# Shaping a minibinder interface against ArsR2

A protein surface that mixes charged, polar and nonpolar groups poses a problem of balance: a binder must cover it while compensating for the water that each polar group loses. Here that surface is a mostly helical site on ArsR2, a putative arsenical resistance operon repressor from Halobacterium salinarum.

Target sequence: MVQDATADGVMDASDACCAPPGNVDSDAMATDLQVLSAMGNDTRYELLRRIANADDGVCVCDLEATVGVSQSAVSQALSRLYTAGLVTRRKEGSWRYYEPTETTEVLLETLDDLRGNHE

Starting minibinder, 87 residues: SREEAIRALRALIAALRRIEAGEKVSDDELARLFNAVYYAAFRYNKEEGLRALSLQDSLLDGYGEKGREYIREYIEFAESLLRKVSQ

Every structure, and every gain, loss or tie described here, is computed rather than measured. Each variant is made from the parent, the best design so far. Target residues are labelled as such, and all others belong to the binder.

## 1. R43Y/D61Q

Against the parent, R43Y/D61Q is predicted to leave binding about unchanged. Position 43 trades a marginal contact with target D27 for no lasting one, while Q61 makes a backbone hydrogen bond to target Q76, which D61 only grazes. Both positions appear peripheral, and neither mutation is kept.

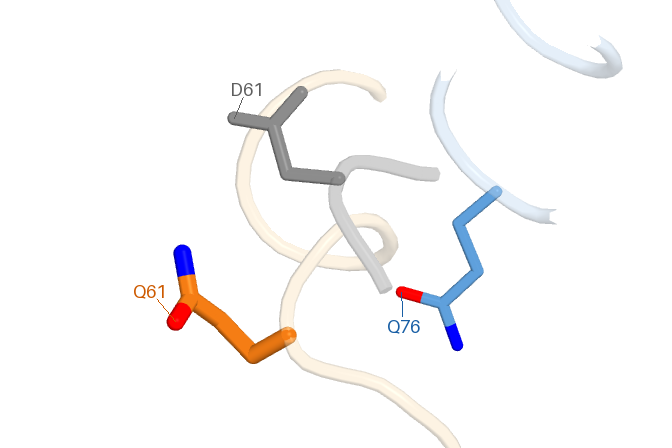
D61Q near target Q76, with the old binder overlaid on the new pose, the old side chain gray, the new orange and target residues blue. The close-ups each come from a single predicted structure, whose polar contacts are dashed; the text goes by what most predictions agree on, which may be fewer bonds.

## 2. Y39R/L60D

The Y39R/L60D variant is expected to bind about as strongly as the parent. Y39 rests against target A30 and T31, whereas R39 hydrogen bonds to target T31 and the backbone of target D27. D60 retains leucine's packing against target R80 and adds salt bridges to target R44 and R80. Opposing effects may cancel, and the parent stays.

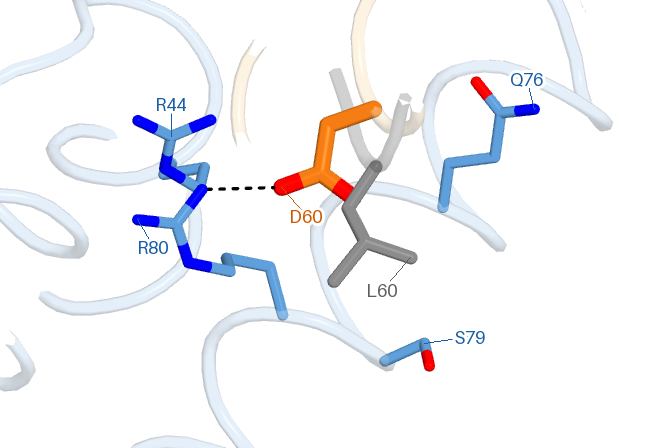
L60D with target R44, Q76, S79 and R80.

## 3. F42E

For F42E, the predicted strength of binding shrinks sharply. The parent's phenyl ring, on helix 2, covers target M29 and A30, but the glutamate variant cannot be placed reliably. A carboxylate is presumably a costly cover for this nonpolar patch, and F42 remains.

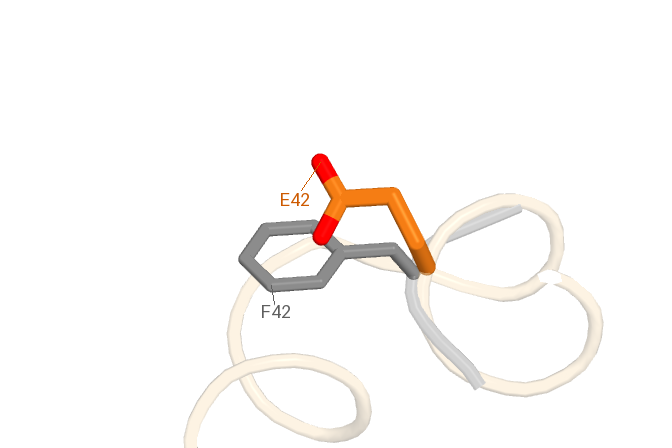
F42E, with the old binder overlaid on the new pose and no target residue in drawing range.

## 4. Q56W

With Q56W, the modelled complex seems more tightly bound, and this variant becomes the parent. On helix 3, glutamine's hydrogen bond to target Q34 gives way to light contact with target R80 and T83. That hardly explains the gain. The bulky ring may help indirectly, since F34 now meets target T83 and Y39 hydrogen bonds to target T31.

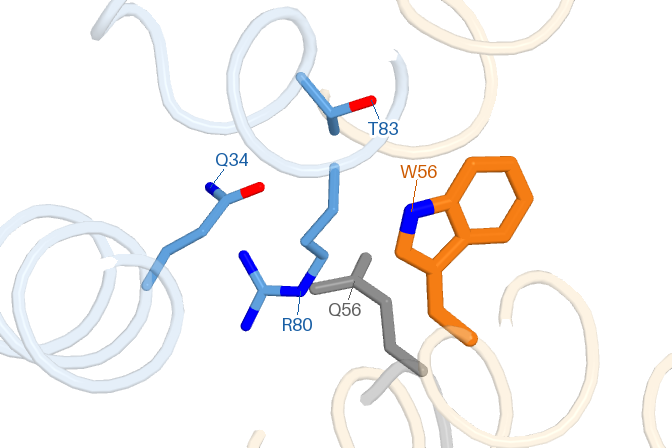
Q56W with target Q34, R80 and T83.

## 5. Y39R/G62S

Y39R/G62S is predicted to make a far poorer binder and is dropped. R39 still hydrogen bonds to target T31 but lacks tyrosine's packing against target D27 and A30. Elsewhere, D28 loses its salt bridge to target R89. Position 62 has no stable contact either way, though replacing a loop glycine can strain the backbone, so either mutation could be responsible.

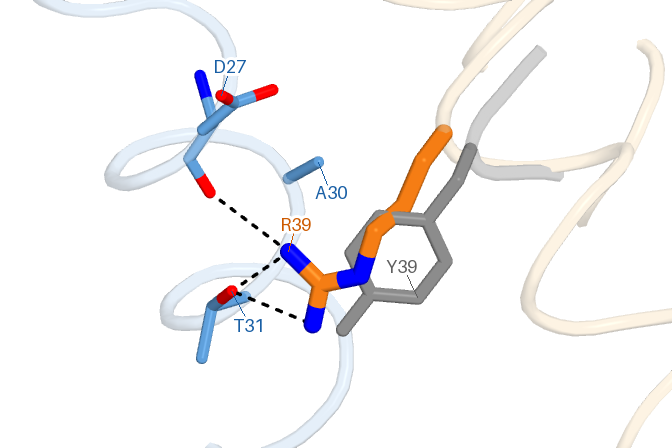
Y39R with target D27, A30 and T31.

## 6. D27N/A31N

The D27N/A31N variant is predicted to bind slightly more strongly, and both mutations carry forward. The pose shifts: position 27 exchanges a salt bridge with target R96 for hydrogen bonds to target S75 and, through its backbone, target S79. Position 31 leaves target Y82 to hydrogen bond with target S79 and lie against target T83. Small amides plausibly suit this hydroxyl-rich stretch.

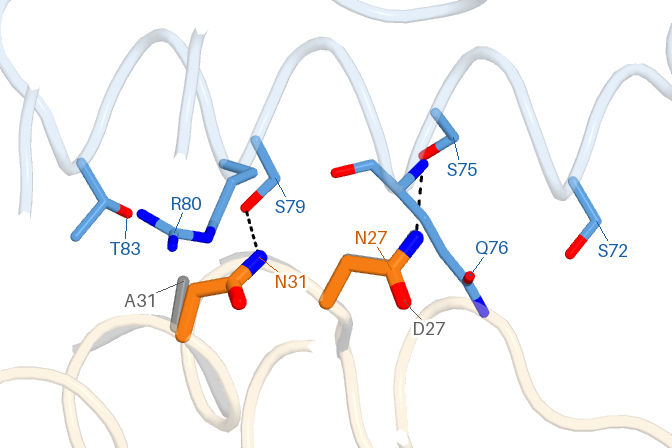
D27N/A31N with target S72, S75, Q76, S79, R80 and T83, the old binder overlaid on the new pose.

## 7. N35L/F77Y

For N35L/F77Y, computed binding strength grows slightly, giving a new parent. L35 replaces asparagine's hydrogen bond to target Q34 with packing and stays against target T83. Leucine may fit the carbon-rich parts of these polar residues. Position 77, on helix 4, makes no lasting target contact, but an indirect contribution is possible.

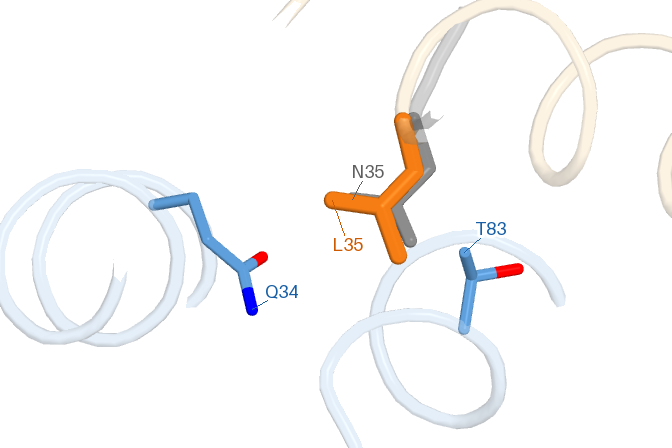
N35L with target Q34 and T83.

## 8. N27D/W56Q

With N27D/W56Q, the modelled complex seems much more loosely bound, so both reversions are discarded. D27 preserves asparagine's contacts with target S75, Q76 and S79. Q56, however, only brushes target R80, against which the parent's tryptophan now packs, and L35 loses target T83. The contacts make position 56 the likelier cause.

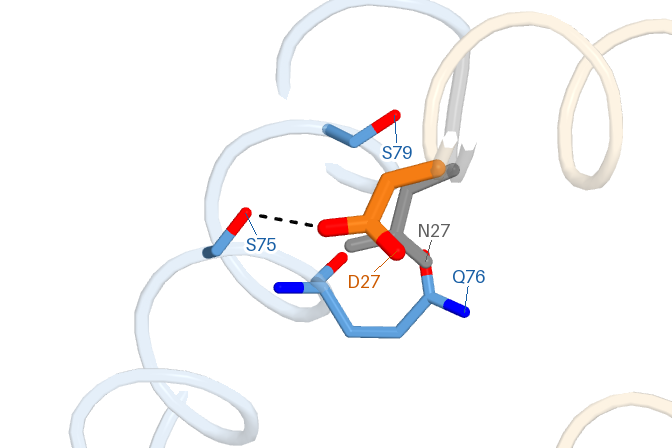
N27D in the double variant, with target S75, Q76 and S79.

## 9. N27D

N27D alone is predicted to leave binding essentially unchanged, and N27 stays. Aspartate again keeps the hydrogen bond to target S75 and the packing against target Q76, so either side chain seems acceptable. This points to the removal of W56 as the main problem in the preceding variant.

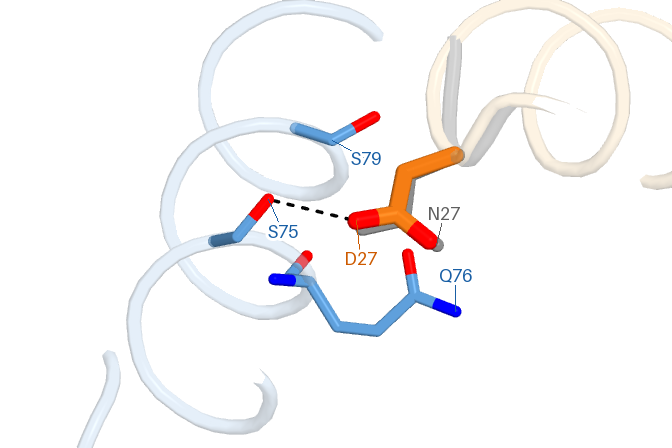
N27D alone, with target S75, Q76 and S79.

## 10. N31Q/Y39R

The N31Q/Y39R variant is expected to bind far less strongly and is set aside. One methylene longer than asparagine, Q31 lies against target S79, R80 and T83 but loses the hydrogen bond to that serine. R39 holds none of tyrosine's contacts with target A30, T31 and Q34. Either loss could matter.

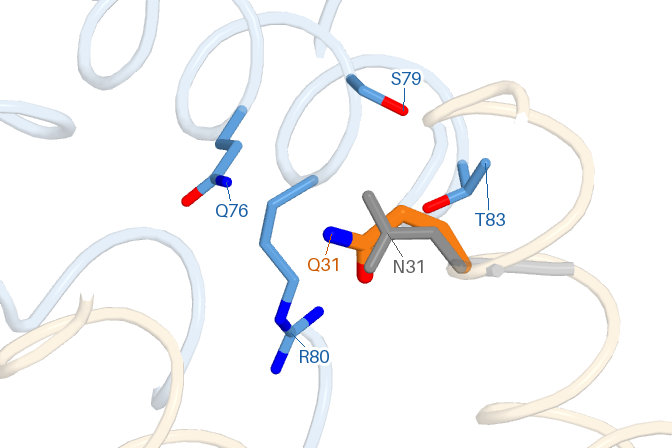
N31Q with target Q76, S79, R80 and T83.

## 11. L35E

For L35E, predicted binding strength shrinks, and leucine is retained. Glutamate still touches target T83 and turns the packing against target Q34 into a hydrogen bond. That bond probably does not repay the cost of partly removing a charge from water.

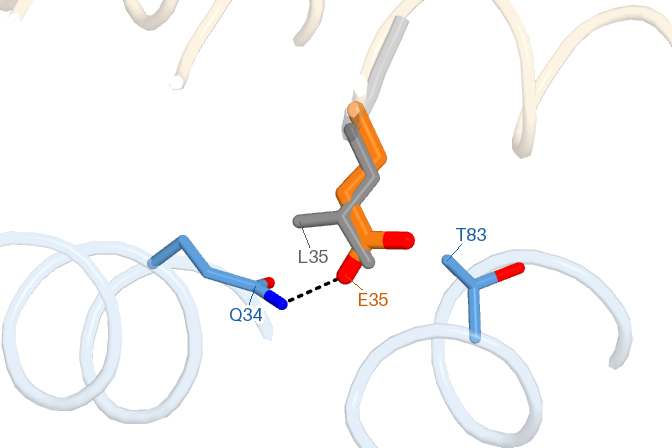
L35E with target Q34 and T83.

## 12. D57L

With D57L, the complex is expected to be far more loosely bound, and its geometry is uncertain. The parent's D57 hydrogen bonds to target S37 and forms a salt bridge with target R44. Leucine can do neither, which suggests that this polar spot needs a polar partner. D57 stays.

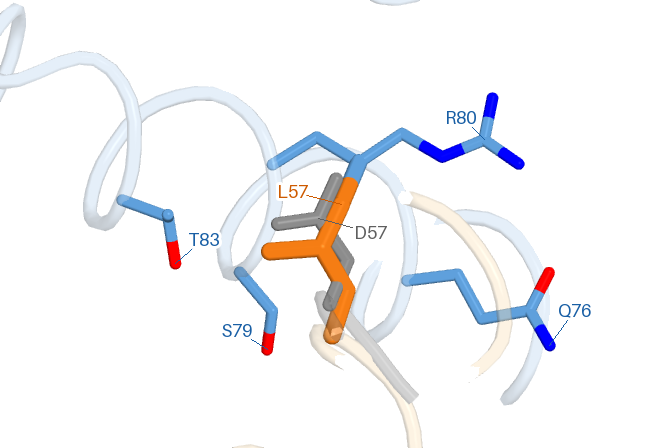
D57L with target Q76, S79, R80 and T83, the old binder overlaid on the new pose.

## 13. L35Y

Against the parent, L35Y is predicted to give a poorer binder and is not kept. Tyrosine meets target Q34 and T83 just as leucine does, so the contacts do not explain the decline. The larger, flatter side chain may fit less comfortably.

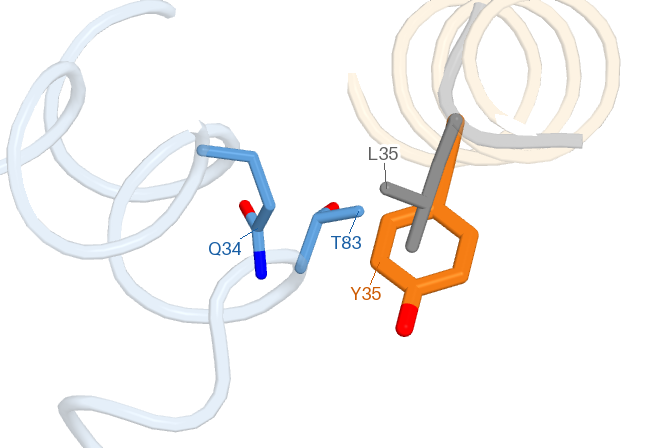
L35Y with target Q34 and T83.

## 14. Y63Q

The Y63Q variant is expected to bind about as strongly, leaving the parent in place. This loop tyrosine only skims target Q76, and glutamine finds no regular partner, so the ring appears to contribute little.

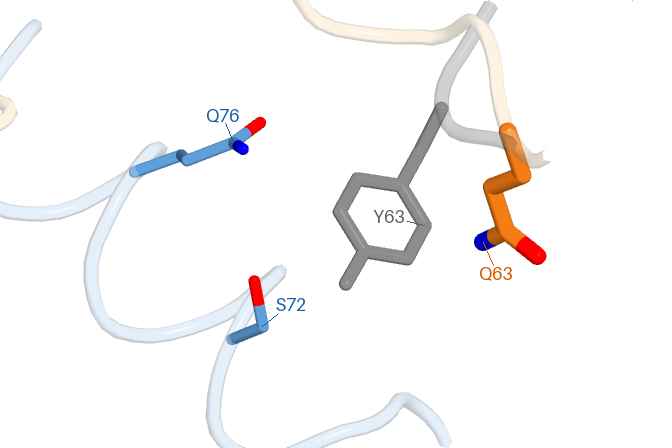
Y63Q with target S72 and Q76.

## 15. L50W/L53E

For L50W/L53E, computed binding strength falls steeply, with no dependable binding mode, and the pair is rejected. In the parent, L53 nestles among target L33, Q34 and S37, while L50 scarcely reaches target L33. A charge at the well-packed position 53 is a plausible cause, but the bulk of W50 cannot be excluded.

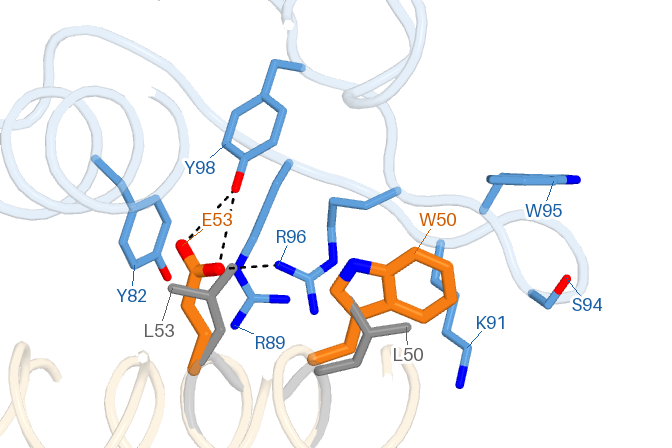
L50W/L53E with target Y82, R89, K91, S94, W95, R96 and Y98, the old binder overlaid on the new pose.

## 16. L60D

With L60D, the modelled complex seems more tightly bound, and the mutation is adopted. Where leucine simply leans on target R80, aspartate forms salt bridges with target R44 and R80 and hydrogen bonds to target Q76. Charge complementarity likely explains the gain. In variant 2, Y39R or the different parent may have masked it.

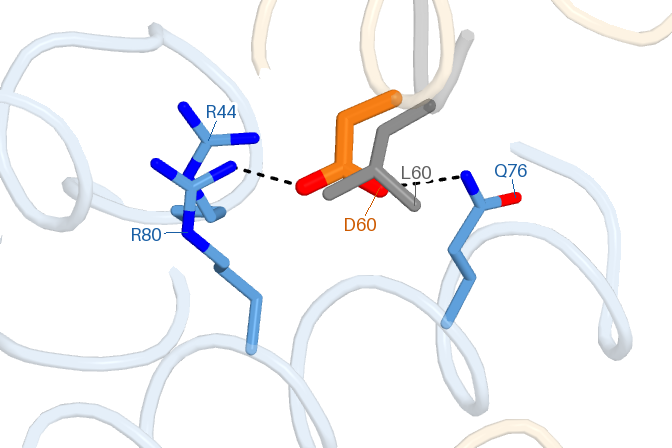
L60D with target R44, Q76 and R80.

## 17. D28Q/Y38A

D28Q/Y38A is predicted to leave a much poorer binder and is discarded. Q28 reduces the salt bridge with target R89 to a hydrogen bond and lets go of target S79. A38 lacks tyrosine's packing against target A30 and Q34 and its hydrogen bond to the backbone of target A30. N27 also loses its contacts. The two mutations' effects cannot be separated.

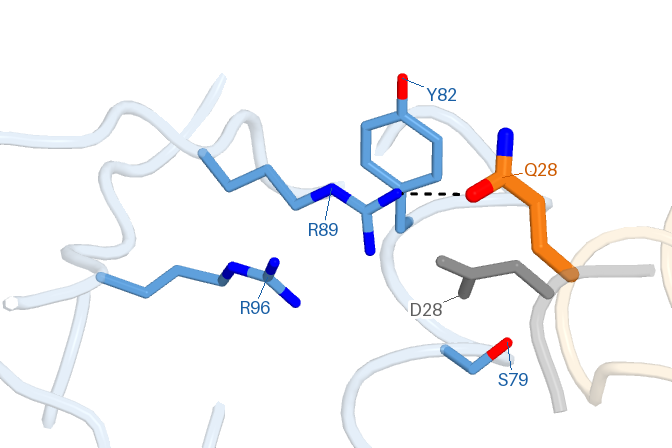
D28Q with target S79, Y82, R89 and R96.

## 18. R43K/L59I/S80E

The R43K/L59I/S80E variant is predicted to bind more strongly, and all three mutations are kept. Positions 43 and 80 have no persistent target contact before or after, and either residue at 59 merely grazes target Q76. The contacts offer no explanation, and no single mutation can be credited.

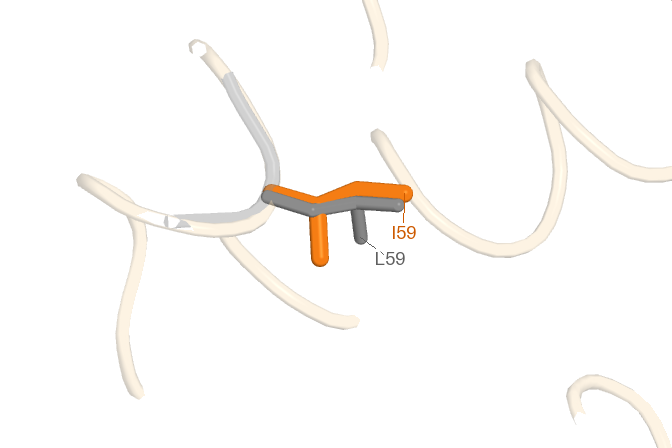
L59I, with no target residue near enough to draw.

## What the predictions favor

The best design combines D27N/A31N/N35L/R43K/Q56W/L59I/L60D/F77Y/S80E. It is predicted to bind far better than the starting design, with a confidently modelled interface.

Final sequence: SREEAIRALRALIAALRRIEAGEKVSNDELNRLFLAVYYAAFKYNKEEGLRALSLWDSIDDGYGEKGREYIREYIEYAEELLRKVSQ

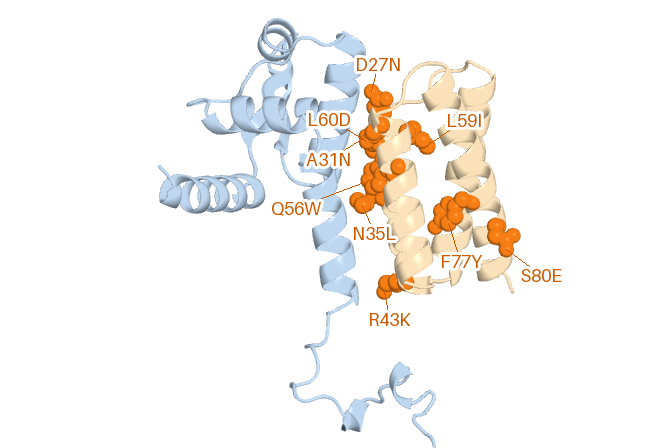
The final complex, with the target pale blue, the binder pale orange and side chains that differ from the start as orange spheres.

The predictions favor nonpolar and aromatic packing from helices 2 and 3. F42 covers target M29 and A30, Y38 and Y39 meet target A30, and L53 lies against target L33, Q34 and S37. Leucine is preferred at 35, beside target Q34 and T83, and tryptophan at 56, against target R80.

Around this packing, they favor matched polar groups. The acids D57, D60 and D61 face the pair of target R44 and R80, and D28 pairs with target R89. Short hydrogen-bonding side chains, asparagine or aspartate at 27 and asparagine at 31, suit target S75 and S79.

The clearest things to avoid are glutamate at 42 or 35, tyrosine at 35, leucine at 57 and a return to glutamine at 56. Y39R, L50W/L53E and D28Q/Y38A also look risky, though the evidence comes only from combined mutations. A new hydrogen bond is no guarantee of stronger predicted binding when it comes at the expense of packing.